# Residue replacements in a minibinder against TusA

The target was the tRNA 2-thiouridine synthesizing protein TusA, a small sulfur carrier, from Alphaproteobacteria.

Target sequence: MADSDTLLDLRGLKCPLPALKTRKALSRVAAGTVIRVECTDPMAAIDIPHLIGDTGDHIEEQSREGDLLVFRIRKA

The binder was a helical minibinder of 89 residues.

Starting sequence: SRFMRLRNKIAKMSVKKKIKLLEILKEKYKNDKELAENIEEVIKILKEKGGRSSFRHIMAASVIAGGILGEEKIKKELVREKKDVLKND

Predicted starting complex, target first:
Amino acid sequence: MADSDTLLDLRGLKCPLPALKTRKALSRVAAGTVIRVECTDPMAAIDIPHLIGDTGDHIEEQSREGDLLVFRIRKA
Amino acid sequence: SRFMRLRNKIAKMSVKKKIKLLEILKEKYKNDKELAENIEEVIKILKEKGGRSSFRHIMAASVIAGGILGEEKIKKELVREKKDVLKND
């Protein structure tokens, strides 16, 4: 995790909570901030990209390791 | 899946109808403060001005669909109304 990343640990949460909490976190940070979202609900792979399309922020990295989904999202 | 099909149907409902369903769920779950706060946040998102985004409707539909599939009492109320409609099909 990069030194500037803000961790948002959403493991165990189910749809729509990962997207809802990610939206809330993005509304509270300054432009340029990177939020690292970690979640385990496979629906997040659908919901979070839809959220980011709505907010205009940027998914810089998206990965999956087993059940763990990781998004690095930069606030625009 | 059954969740996705229900979510897609609910997403097409009017904003006013979705808010009415969310208010019912909020009252049902008023003793679970975290859930009630999350439902209220979804209501606020639906009411935000300037949105053409489908995300707001999809998120509200997810909450409503989850409530319907997970809540027997709300499920029975919706089945009762659907039963009346199905008699005319």

The site on TusA combined a loop (Lys14, Cys15, Pro16) with two helical stretches. One carried hydrophobic Leu17, Ala19 and Leu20 beside basic Lys21, Arg23 and Lys24. The other, following loop residue Asp41, carried Met43, Ile46, His50 and Leu51 alongside acidic Asp47 and Asp54.

All structures and binding effects described here, however plausible, were computed rather than measured. Every replacement was made in the binder, each round starting from the best design so far.

## Round 1: Ser62Val

Ser62, in the binder's fourth helix, was replaced by valine. The starting design had no reliable placement on TusA, so the serine had no known partners. The variant was predicted to bind worse and was dropped. It had no reliable placement either, though valine's branched side chain may have suited the helix poorly.

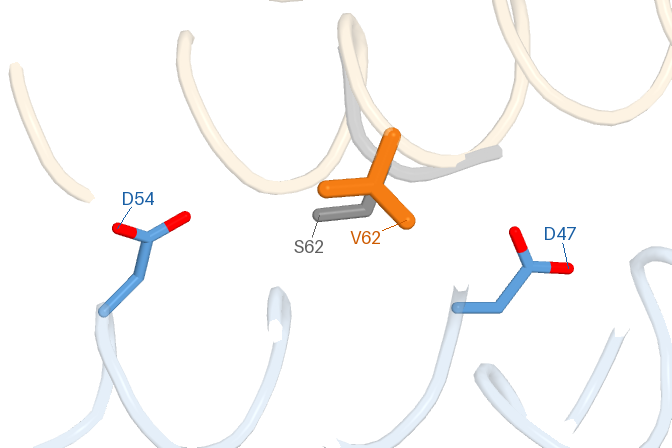
Ser62Val near target Asp47 and Asp54, with the old binder laid onto the new pose, the old side chain in gray, the new one in orange and target residues in blue. In every panel, a dashed line is a polar contact in that particular model; the text follows the consensus of the predictions, so the two can differ.

## Round 2: Phe55Leu

Leucine replaced the binder's Phe55, a helix 4 residue whose contacts were likewise undefined. Predicted binding was reduced, so phenylalanine stayed. The replacement preserved hydrophobicity while removing the aromatic ring, but the pose remained too uncertain to show what the ring had offered.

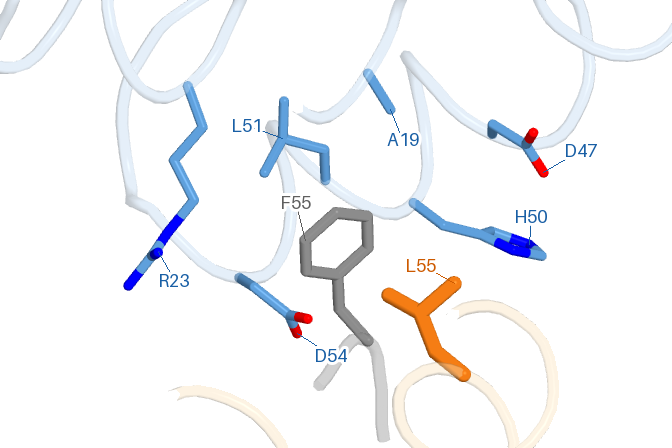
Phe55Leu with target Ala19, Arg23, Asp47, His50, Leu51 and Asp54.

## Round 3: Arg7Tyr

In binder helix 1, Arg7, which had no assignable partner, became tyrosine. By the model, this variant was less likely to bind, and it was set aside. Losing the positive charge might have mattered at a site containing aspartates, although no trustworthy pose supported that inference.

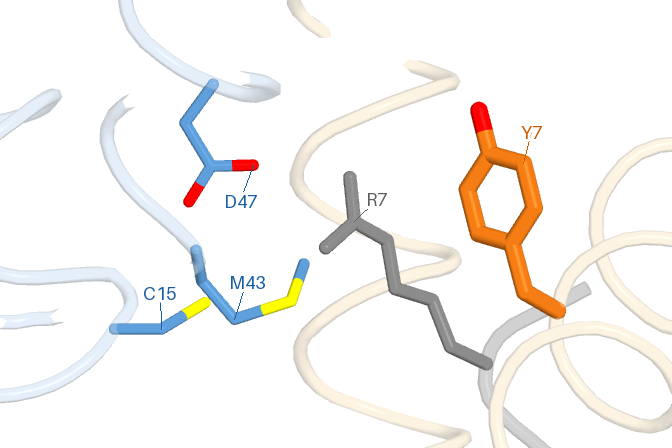
Arg7Tyr with target Cys15, Met43 and Asp47.

## Round 4: Phe55Ile

The binder's Phe55, still without defined contacts, was replaced by isoleucine. The result was a poorer predicted binder than the starting design, and its placement was also unresolved. Two aliphatic residues had now fallen short here, suggesting that the ring's size or shape mattered beyond hydrophobicity.

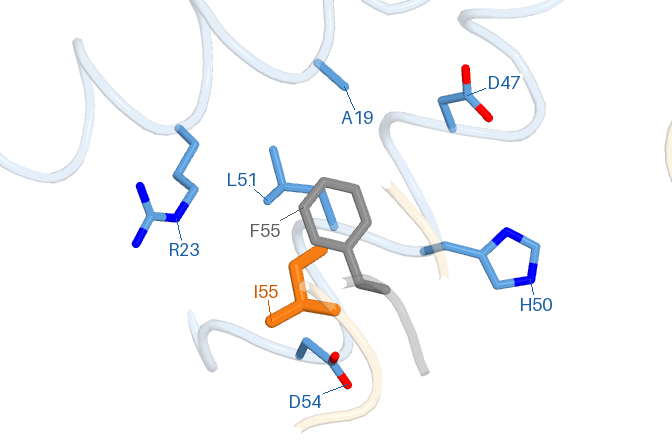
Phe55Ile with target Ala19, Arg23, Asp47, His50, Leu51 and Asp54.

## Round 5: Glu41Arg and Met59Ser

Glu41Arg reversed a charge in binder helix 3, while Met59Ser put a small polar residue in place of a long hydrophobic one in helix 4. Neither old residue had established contacts. The pair was predicted to bind worse and was discarded. No dependable pose emerged, and the two effects could not be separated.

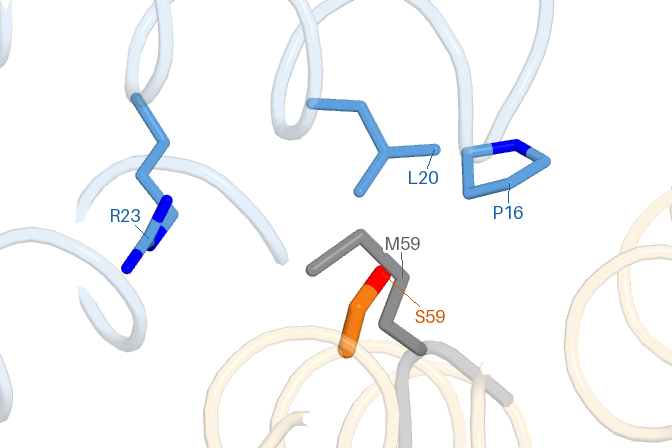
Met59Ser with target Pro16, Leu20 and Arg23.

## Round 6: Ile45Thr and Glu48Lys

Two residues of binder helix 3 with unknown partners were replaced, Ile45 by threonine and Glu48 by lysine. Predicted binding was reduced, leaving the starting design in place. The docking stayed ambiguous, so contacts offered no explanation. Either the loss of hydrophobic bulk or the charge reversal could have been responsible.

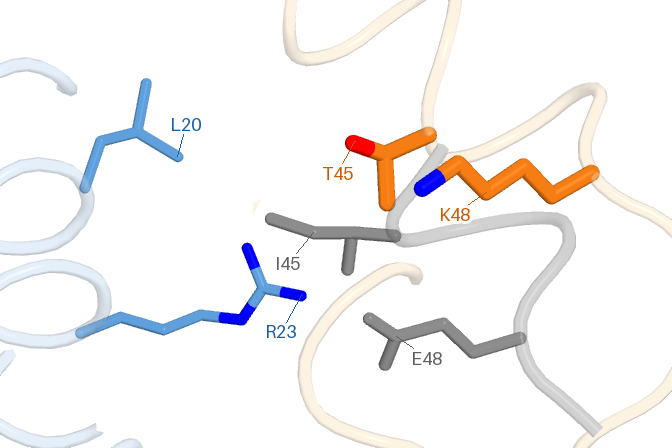
Ile45Thr and Glu48Lys with target Leu20 and Arg23.

## Round 7: Glu48Ser

The binder's Glu48, its contacts still undetermined, was changed alone to serine. Predicted binding was essentially unchanged, and the replacement was not kept. The pose remained uncertain, but the negative charge at this position appeared dispensable in the starting design.

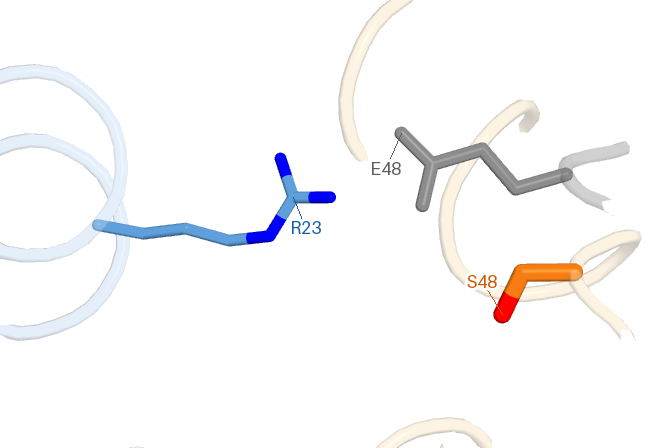
Glu48Ser with target Arg23.

## Round 8: Met4Glu and Arg56His

Met4 in binder helix 1 became glutamate, and Arg56 in helix 4 became histidine. Neither had a known partner on TusA. The model rated the variant less likely to bind, and it was dropped. Both replacements made the binder less positive, but without a credible pose the cause stayed open.

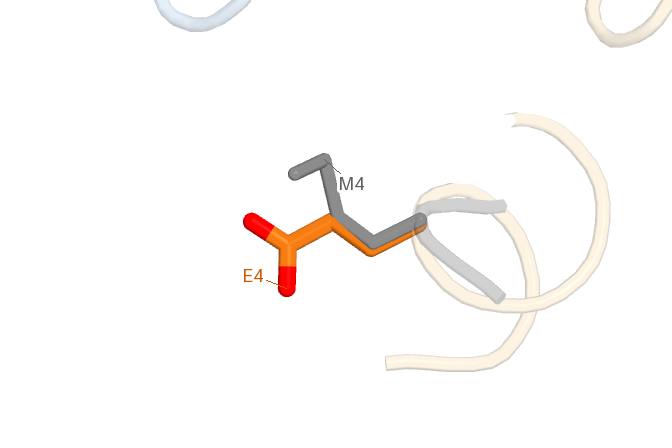
Met4Glu, with the old binder laid onto the new pose and no target residue near enough to draw.

## Round 9: Gly66Arg and Lys82Phe

Gly66 in binder helix 4 became arginine, and Lys82 in helix 5 became phenylalanine. Neither old residue had assignable contacts. Predicted binding was greatly improved, and this variant became the best design so far.

The binder now took a well-defined position. Its Arg66 hydrogen-bonded to the backbone of target Cys15, and its Phe82 grazed target Leu20. Arginine can reach a loop backbone and also favors a helix more than glycine does, while phenylalanine suits a leucine neighbor better than lysine. Any of these effects could have contributed, since the replacements arrived together.

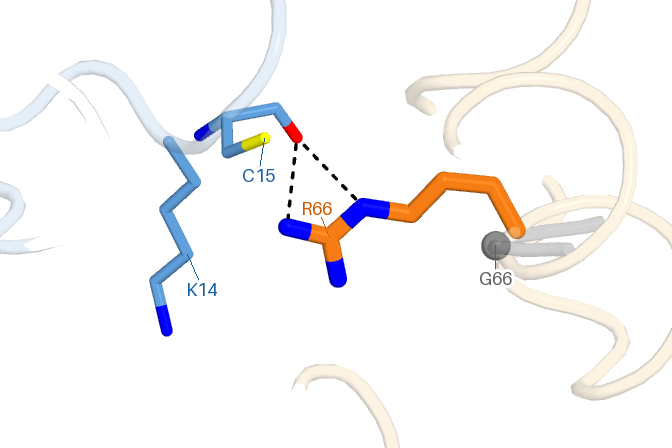
Gly66Arg with target Lys14 and Cys15.

## Round 10: Glu81Trp and Val85Gln

In binder helix 5, tryptophan replaced Glu81 and glutamine replaced Val85. The glutamate had lain against target Leu20 and formed salt bridges with target Lys21 and Lys24, while the valine had rested on target Leu20 and Arg23. The variant was predicted to bind far worse and was discarded.

The binder could no longer be placed reliably. Tryptophan could not supply the charge pairing, and glutamine put a polar group at a hydrophobic contact, so either might have loosened this helix from the target.

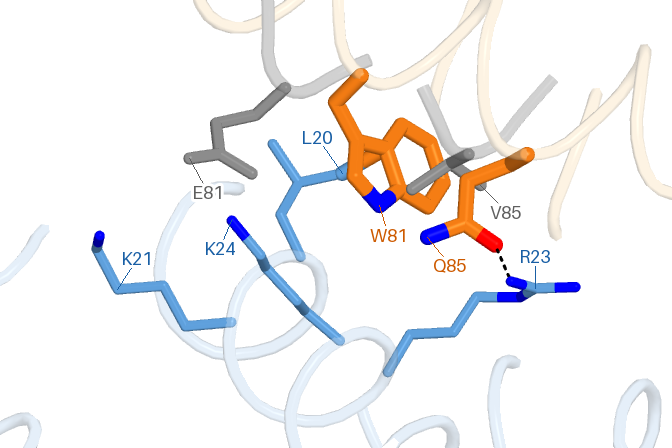
Glu81Trp and Val85Gln with target Leu20, Lys21, Arg23 and Lys24.

## Round 11: Ser62Arg and Asn88Ser

The binder's Ser62, which sat against target Pro16, became arginine. Its loop residue Asn88, in slight contact with target Arg23, became serine. This was a much poorer predicted binder and was not kept. The defined pose disappeared. A long arginine may not have fitted beside the proline, although a contribution from Asn88Ser could not be excluded.

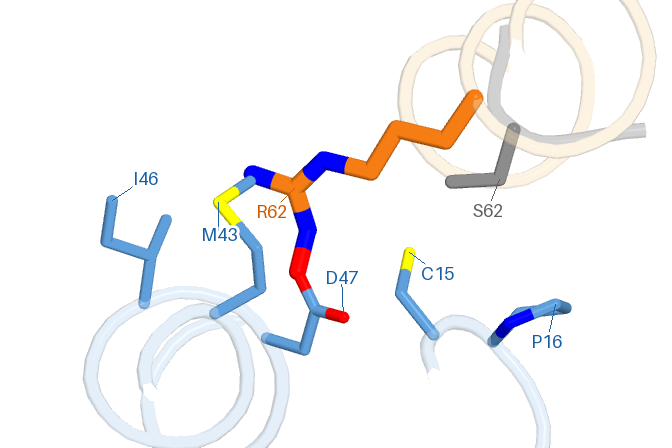
Ser62Arg with target Cys15, Pro16, Met43, Ile46 and Asp47.

## Round 12: Ser62Asp and Asp84Trp

Aspartate replaced the binder's Ser62, next to target Pro16. Tryptophan replaced Asp84 in helix 5, which had only brushed target Arg23 and Lys24. Predicted binding was reduced, and the round 9 design remained the best so far.

Asp62 still met target Pro16, and Trp84 spread over target Arg23, Lys24 and Ser27. Backbone hydrogen bonds appeared from binder Ser54 and Phe55 to target Asp54, and from binder Asn88 to target Arg23. However, binder Phe55 lost target His50, and binder Met59 lost target Asp47. The added contacts may not have made up for disturbed packing along helix 4. Valine, arginine and aspartate at position 62 had now all accompanied losses, consistent with a preference for the smaller serine.

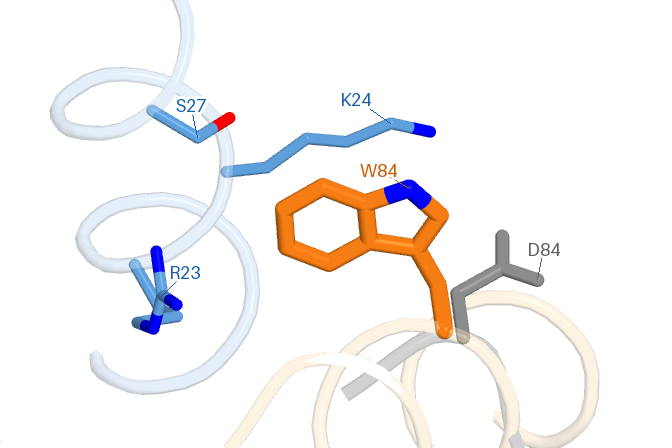
Asp84Trp with target Arg23, Lys24 and Ser27.

## Round 13: Phe55Ile and Arg66Phe

The binder's Phe55, nestled among target Ala19, Arg23, His50, Leu51 and Asp54, became isoleucine. Its Arg66, hydrogen-bonded to the target's Cys15 backbone, became phenylalanine. By the model, the variant was far less likely to bind, and it was dropped.

No reliable pose remained. The pair removed both a ring spanning the two target helices and a hydrogen-bond donor, plausibly freeing both ends of the helix 4 contact. The share due to each was unknown.

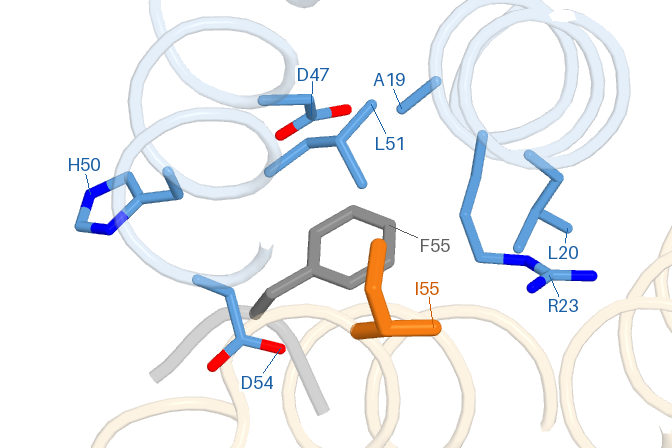
Phe55Ile, with the variant laid onto the earlier design's pose, among target residues including Ala19, Arg23, His50, Leu51 and Asp54.

## Round 14: Arg66Thr and Glu72Tyr

Threonine replaced binder Arg66, the partner of target Cys15, and tyrosine replaced Glu72, a helix 5 residue with no lasting target contact. Predicted binding was sharply reduced, and neither was retained.

The placement again became uncertain. Threonine can donate a hydrogen bond but was probably too short to reach the loop. Both variants that removed Arg66 had suffered large losses, pointing to its importance, though each carried a second replacement.

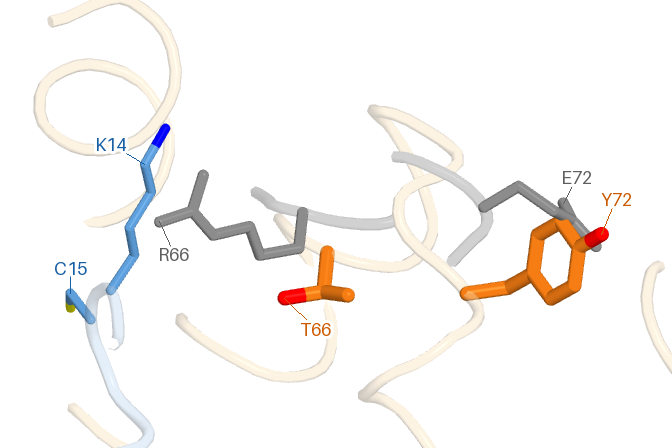
Arg66Thr and Glu72Tyr with target Lys14 and Cys15.

## Round 15: Lys49Arg and Ile58Lys

Lys49 in binder helix 3, which had no consistent target partner, became arginine. Ile58 in helix 4, which leaned on target His50, became lysine. Predicted binding was about the same, so the round 9 design stayed. Arg49 gained no steady contact, and Lys58 still lay against the histidine, suggesting that lysine's hydrocarbon stem could stand in for isoleucine.

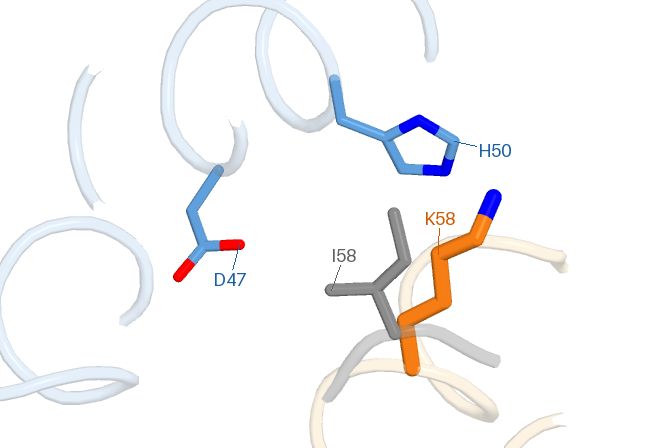
Ile58Lys with target Asp47 and His50.

## Round 16: Ile74Thr

Ile74 in binder helix 5, which had packed against target Leu17, was replaced by threonine. The variant was predicted to bind far better and became the best design so far.

Thr74 made no persistent target contact, but binder Phe82 now packed fully against target Leu20. The smaller side chain may have let helix 5 settle more favorably. The gain belonged to this replacement alone, although the contacts explained its size only partly.

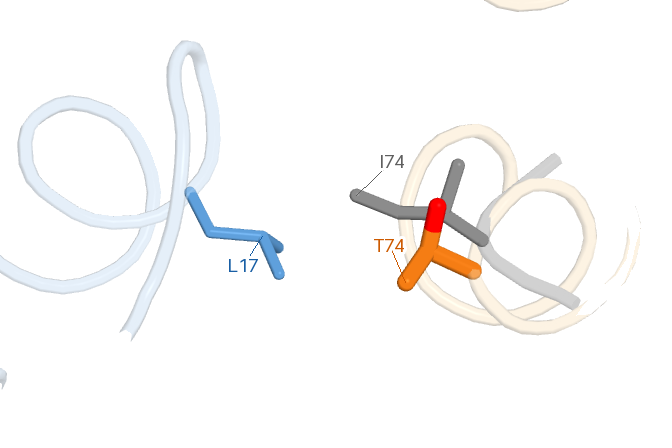
Ile74Thr with target Leu17.

## Round 17: Lys17Glu and Ile68Glu

Glutamate replaced both Lys17 in binder helix 2 and Ile68 in helix 4, neither of which regularly touched TusA. The result was a poorer predicted binder than the round 16 design and was set aside.

Neither glutamate engaged the target, but binder Asp89 now lay near target Asp54. Repulsion between those like charges, or an effect on the binder's own fold, might have accounted for the loss.

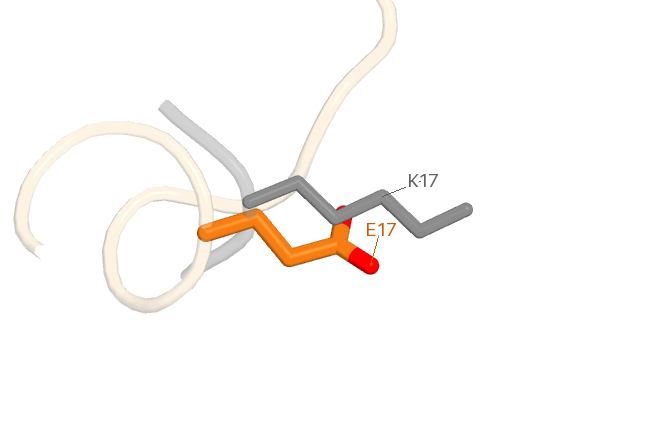
Lys17Glu in the binder, with no target residue close enough to draw.

## Round 18: Lys18Phe and Leu78Ser

Lys18 in binder helix 2, without a stable target contact, became phenylalanine. Leu78 in helix 5, which had rested on target Pro16 and Leu17, became serine. Predicted binding was improved, and both replacements were carried forward.

Phe18 did not engage the target, and Ser78 kept only the proline contact. Binder Ile58 gained packing against target Asp47, while binder Phe82 lost its packing on target Leu20. Less bulk at position 78 may have let the helices reseat, but neither replacement was tested alone, and the contacts gave no clear explanation.

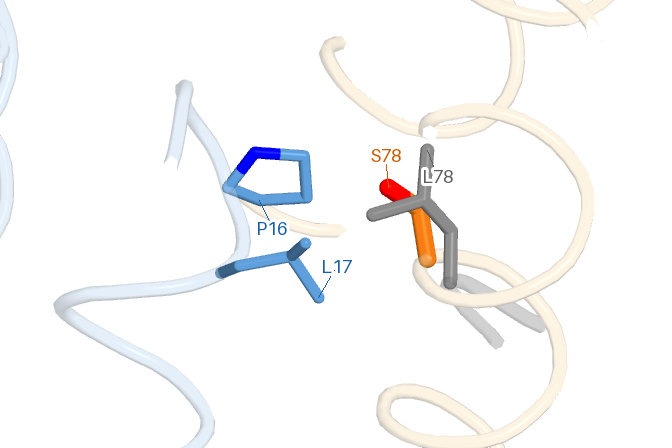
Leu78Ser with target Pro16 and Leu17.

## The final design

The round 18 design was the best overall, with a confidently modelled interface and far better predicted binding than the start. It carried Lys18Phe, Gly66Arg, Ile74Thr, Leu78Ser and Lys82Phe.

Final sequence: SRFMRLRNKIAKMSVKKFIKLLEILKEKYKNDKELAENIEEVIKILKEKGGRSSFRHIMAASVIARGILGEEKTKKESVREFKDVLKND

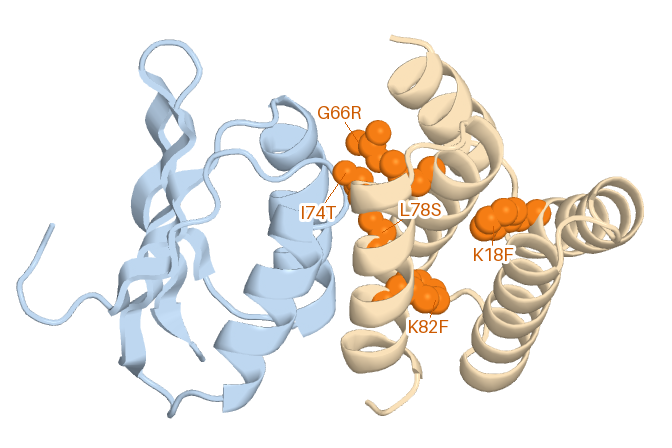
The whole final complex, with TusA in pale blue, the binder in pale orange and side chains that differ from the start as orange spheres.

## What the predictions favored against TusA

Binder helices 4 and 5 carried most of the modelled interface. On helix 4, the predictions favored aromatic Phe55 between the target helices, small Ser62 against target Pro16, and a long hydrogen-bond donor, Arg66, at the target's Cys15 backbone. Binder Met59 added hydrophobic packing on target Pro16, Ala19 and Leu20, while position 58 appeared to accept either isoleucine or lysine.

On helix 5, the favored design matched the target's basic residues with acids: binder Glu77 with Lys21, Glu81 with Lys21 and Lys24, and Asp84 with Lys24. Just beyond the helix, binder Asp89 paired with target Arg23. Hydrophobic binder Val85 and Leu86 covered target Leu20. Near target Pro16 and Leu17, smaller polar residues were favored, clearly for binder Thr74 and tentatively for Ser78.

At the edges, binder Phe3 and Met4 lay on target Cys15 and Met43, respectively, and binder Arg7 formed a salt bridge with target Asp47. Binder Ser53 and Ser54 hydrogen-bonded to target Asp54 and His50, in that order.

Single replacements in the starting design argued against leucine or isoleucine at binder position 55, valine at 62 and tyrosine at 7. Paired replacements argued, less specifically, against larger or charged residues at 62, removing Arg66, giving up Glu81 together with Val85, and adding acids at both 17 and 68. A bulkier side chain touching more of the target did not guarantee better predicted binding.